Mutations in a minibinder directed at Anaeramoeba flamelloides frataxin

The target was frataxin from Anaeramoeba flamelloides, a member of a protein family involved in iron-sulfur cluster assembly. The site lay on a set of β-strands and their adjoining loops.

Target sequence: MKATSREIFSTPTEEPLTSQSNNFSEIERESFSKEMITEEYQPIYSEDRHTLVNFSQLAEKKLKELLTYLRQFEDDFISYDENYETFLEKGLLSIFFSLKGNYIINKHSGTQKIWFVSPLSGNDTFFYDCKVSNWINSEGQNLDQRLENELEIIIGKH

Starting minibinder, 85 residues: MKKEIELLEKILKLVEKIIKEGPNAKDNEEIKEKLKEAEKIAEKFGKSQEGRAPMIKLNNLYGDIESLEAFAKMVKRQIKKLKKQ

All complexes were modeled and all binding outcomes were predicted from those models, with nothing measured. Each trial mutated the best design so far, the incumbent, and was compared with it.

Trial 1 combined M55Y in binder helix 4 with M74A in helix 5. The starting design could not be placed reliably on the target, so neither methionine had assignable contacts. Compared with that design, the pair was predicted to reduce affinity and was discarded. The mutant also lacked a reliable placement, and the mutations' effects could not be separated.

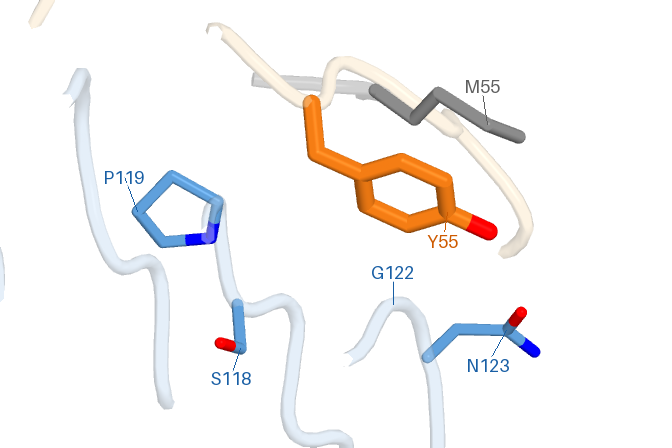
M55Y with target S118, P119, G122 and N123, showing the old side chain in gray, the new one in orange and target residues in blue. Each close-up shows one of several predicted models, with close polar atoms joined by dashes; the text counts only contacts that most of the models share.

Trial 2 evaluated Q78E in helix 5, where the glutamine's partners were likewise undefined. The predicted effect on binding was unfavorable, and Q78 was retained. The binding mode remained uncertain, so no contact explained the cost of the added negative charge.

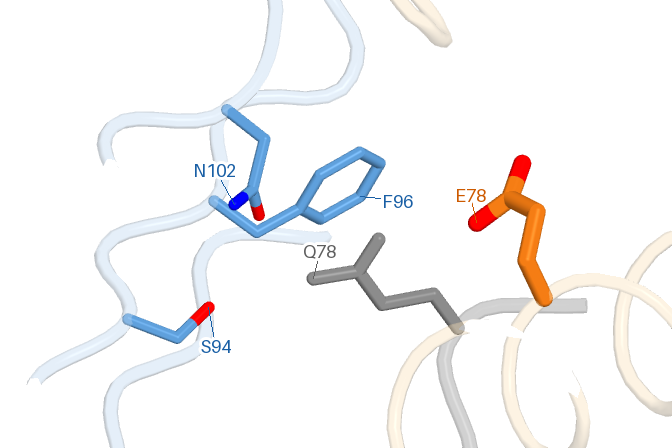
Q78E with target S94, F96 and N102.

Trial 3 made S67I in helix 5, replacing a serine that had no assignable contacts. With this mutation, binding was expected to be far better, and the mutant became the incumbent. The binder now took a well-defined position, with I67 against target G91, N106 and K107. The larger, nonpolar side chain probably supplied an anchoring surface that serine lacked.

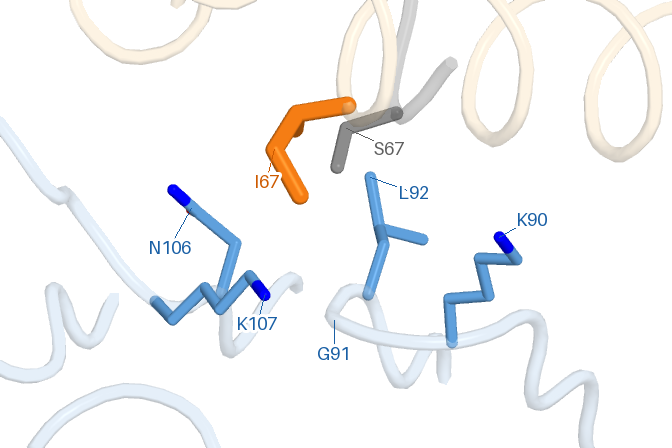
S67I with target K90, G91, L92, N106 and K107.

Trial 4 introduced M55Q at a methionine that grazed target V117 and P119. The mutation was predicted to leave binding about intact and was not adopted. The binder shifted, and Q55 lightly contacted target K100, G101, N102 and P119. Neither side chain was closely engaged, which may explain why a polar replacement mattered little.

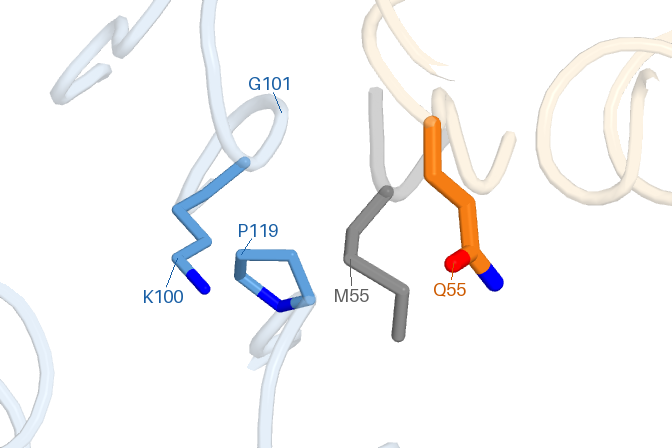
M55Q with target K100, G101 and P119, the old binder overlaid on the new pose.

Trial 5 tested A70I in helix 5, where the alanine rested against target E89. Relative to the incumbent, it was predicted to reduce affinity sharply, and A70 stayed. The mutant could no longer be positioned with confidence. A bulky, branched side chain probably did not fit where the helix approached the target so closely.

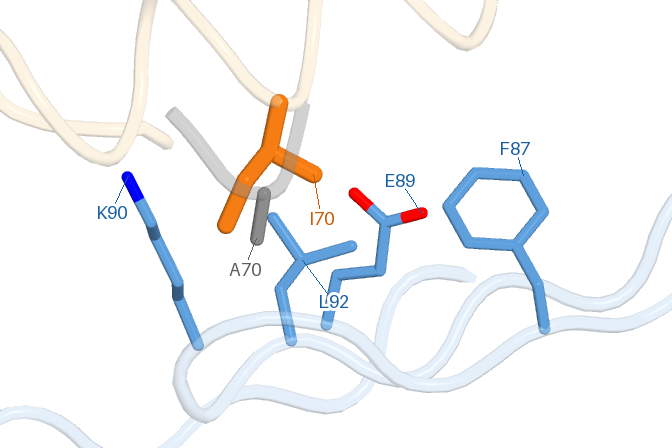
A70I with target F87, E89, K90 and L92.

Trial 6 evaluated F71V, removing an aromatic ring that lay against target L92. The prediction was neutral, and the incumbent was kept. In a shifted pose, V71 only brushed L92, binder A70 gained contact with that leucine, and binder Q78 lost its hydrogen bond to target N102. The new packing may have offset the losses.

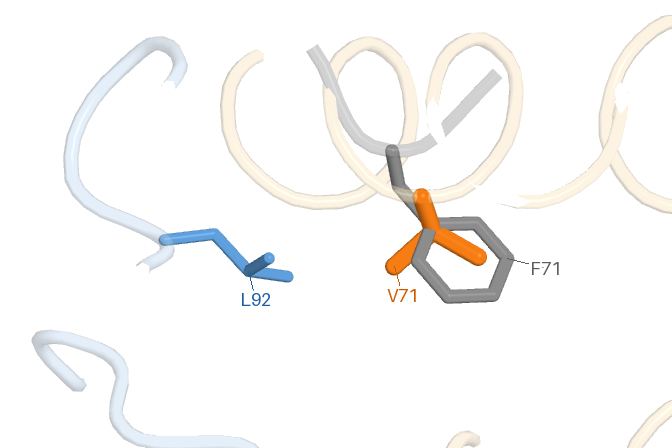
F71V with target L92, the old binder overlaid on the new pose.

Trial 7 made K81E in helix 5. The lysine formed a salt bridge with target E85 and a hydrogen bond to the backbone of target N83. With the charge reversed, binding was expected to be poorer, and the mutation was dropped. The binder moved, leaving E81 in marginal contact with E85. Glutamate could replace neither interaction and was probably repelled by its acidic neighbor.

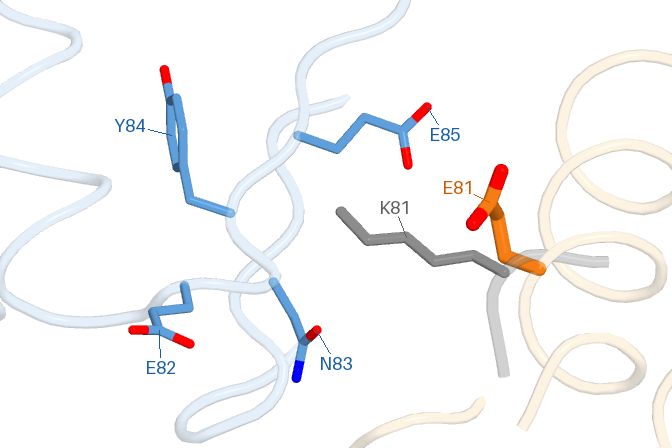
K81E with target E82, N83, Y84 and E85.

Trial 8 introduced K57A in helix 4 together with V75I in helix 5. K57 lay against target V117, whereas V75 had no persistent target contact. The pair was predicted to raise binding, and both mutations were carried forward. As the pose adjusted, A57 met target I104, while I75 still had no steady partner. Binder I56 gained packing with target V117, A70 did so with target L92, and Q78 formed a hydrogen bond to target S94.

Binder E66 moved away from the like-charged target E60 but lost its salt bridge to target K107, and I67 loosened from target G91. A smaller residue at position 57 may have let helix 4 seat better on the strands, although neither mutation was tested alone.

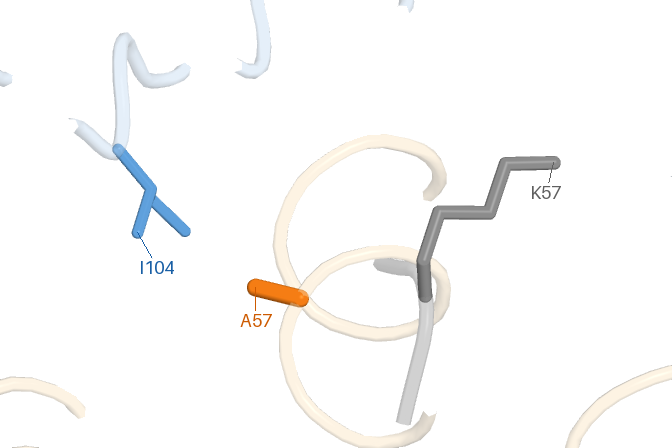
K57A with target I104, the old binder overlaid on the new pose.

Trial 9 tested K47P in a binder loop, where the lysine made no lasting target contact. Compared with the incumbent, it was predicted to enhance affinity and was adopted. P47 only skimmed target K100 and P119, but the pose shifted. Binder S48, E50 and P54 gained packing with target K100, F96 and I104, respectively, while Q49 lost its packing with target P119. Proline restricts the backbone, so it probably helped indirectly by shaping the loop.

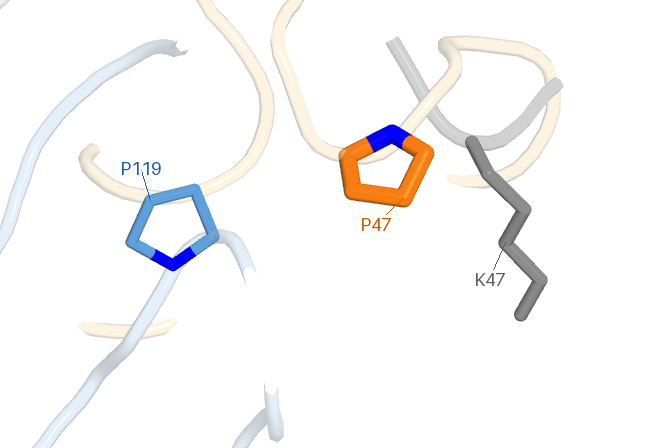
K47P with target P119, the old binder overlaid on the new pose.

Trial 10 evaluated S48D with I67L. S48 sat against target K100, and I67 by then made only light contact with target K90, G91, L92 and K107. The computed effect on binding was unfavorable, and neither mutation was kept. D48 merely grazed target P119, while L67 settled against target G91 and L92. Binder L61 gained packing with L92, but A70 lost it, and the backbone of N60 lost its hydrogen bond to target H108. The losses apparently outweighed the added nonpolar contact, though either mutation could have been responsible.

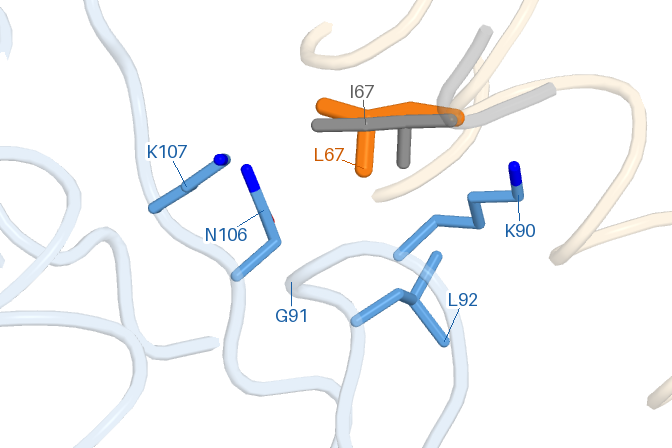
I67L with target K90, G91, L92, N106 and K107, the old binder overlaid on the new pose.

Trial 11 made K81L. In this incumbent, the lysine contacted target N83 and F96 and formed a salt bridge with target E85. With leucine, binding was expected to be poorer, so K81 remained. L81 lay against E85 and F96 in a shifted pose, and binder S48 and E50 lost their packing with target K100 and F96. Together with K81E, this suggested that the position needed its positive charge as well as nonpolar contact.

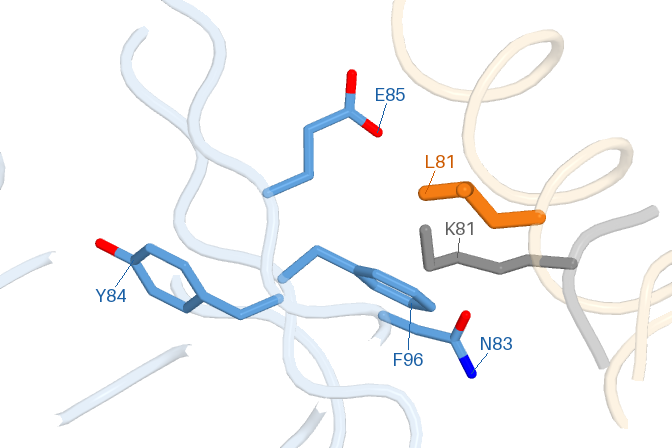
K81L with target N83, Y84, E85 and F96.

Trial 12 introduced N60Q in helix 4. The asparagine rested on target W115, and its backbone was hydrogen-bonded to target H108. The mutation was predicted to lower binding and was rejected. Q60 preserved both interactions, but binder S48 and E50 again lost their packing with target K100 and F96. The extra methylene group may have disturbed the fit at the distant loop.

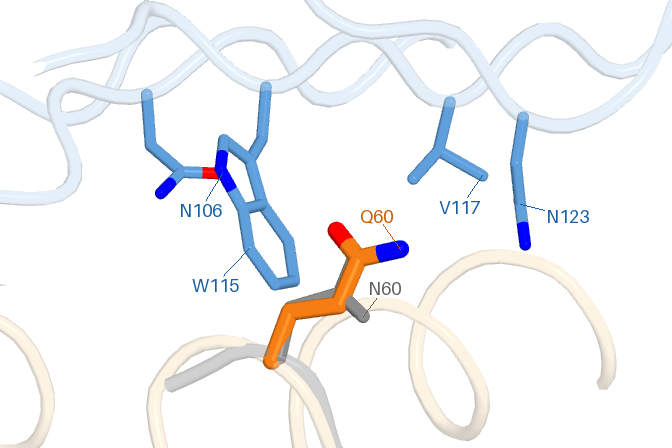
N60Q with target N106, W115, V117 and N123.

Trial 13 tested N60L, replacing the same partner of target H108 and W115 with a nonpolar residue. Against the incumbent, it was predicted to reduce affinity greatly, and N60 was retained. The binder adopted a different pose in which L60 had no consistent target contact. The two substitutions suggested that both the short length and the polarity of asparagine mattered.

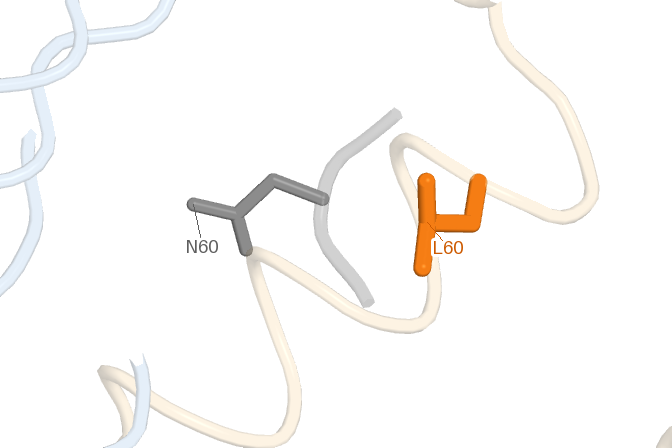
N60L with the old binder overlaid on the new pose and no target residue near enough to draw.

Trial 14 evaluated E50H in the binder loop, where the glutamate lay against target F96. The predicted effect on binding was favorable, and the mutant became the incumbent. H50 kept the F96 contact, added packing with target S98 and G101, and formed a hydrogen bond to the S98 backbone. An imidazole ring probably suited the aromatic neighbor better than a carboxylate did, while still offering a polar group to the backbone.

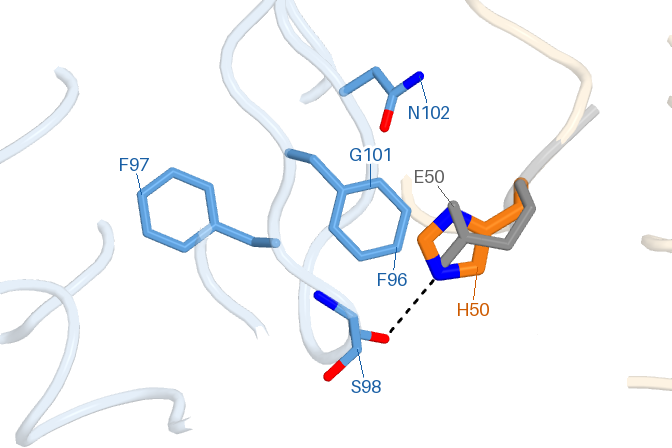
E50H with target F96, F97, S98, G101 and N102.

Trial 15 made E66D in helix 5, shortening a glutamate that only brushed target K90. Binding was expected to be comparable, and the incumbent was unchanged. D66 made the same glancing contact. With the charge conserved at a peripheral position, side-chain length apparently mattered little.

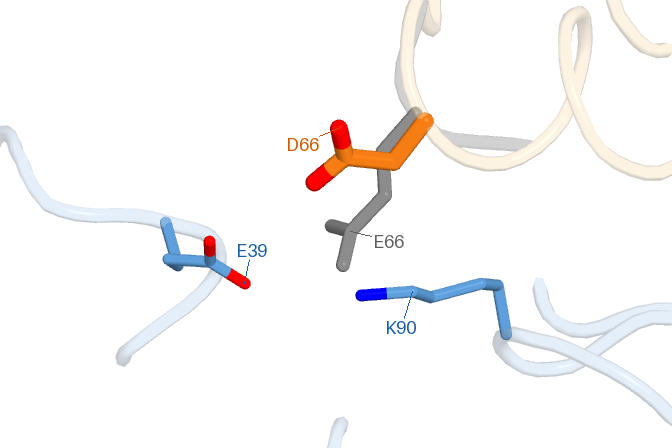
E66D with target E39 and K90.

The best design overall came from trial 14 and carried K47P, E50H, K57A, S67I and V75I. It was predicted to bind far better than the starting design, and its interface was modeled with confidence.

Final sequence: MKKEIELLEKILKLVEKIIKEGPNAKDNEEIKEKLKEAEKIAEKFGPSQHGRAPMIALNNLYGDIEILEAFAKMIKRQIKKLKKQ

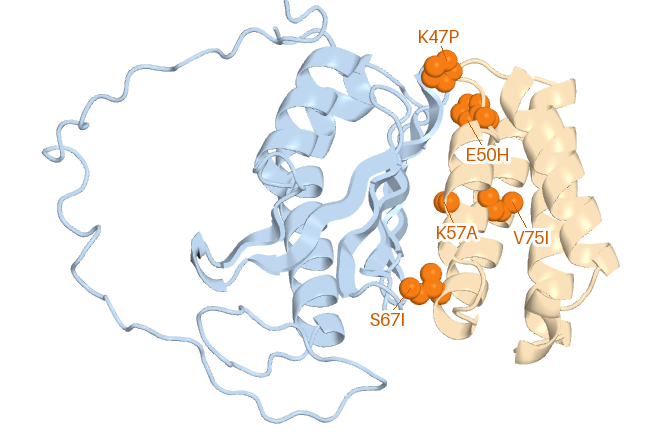
The final complex, with the target in pale blue, the binder in pale orange and side chains that differ from the start as orange spheres.

The predictions favored a binder that laid two helices and a loop across the target's strands. In helix 5, they favored isoleucine over serine at position 67 beside target K107, a small alanine at 70 against target E89, K90 and L92, and a positively charged lysine at 81 opposite target E85. Binder K73 and R77 added salt bridges to target E89 and E85, and the neutral amide of Q78 formed hydrogen bonds to target S94 and N102. Binder F71, M74 and L82 covered the nonpolar surface formed by target F87, L92, F96 and I104.

In helix 4, the favored arrangement placed compact P54 and A57 against target I104, nonpolar I56 against target V117, and short, polar N60 at target H108 and W115, although A57 was tested only alongside I75. In the loop, the predictions favored proline at 47 and histidine at 50 beside target F96 and S98, with S48 hydrogen-bonded to the target backbone at K100 and G101. They tolerated M55Q, E66D and F71V without gain. They argued against branched bulk at position 70, a longer or nonpolar residue at 60, loss of the positive charge at 81 and, on less certain structural grounds, an acidic residue at 78.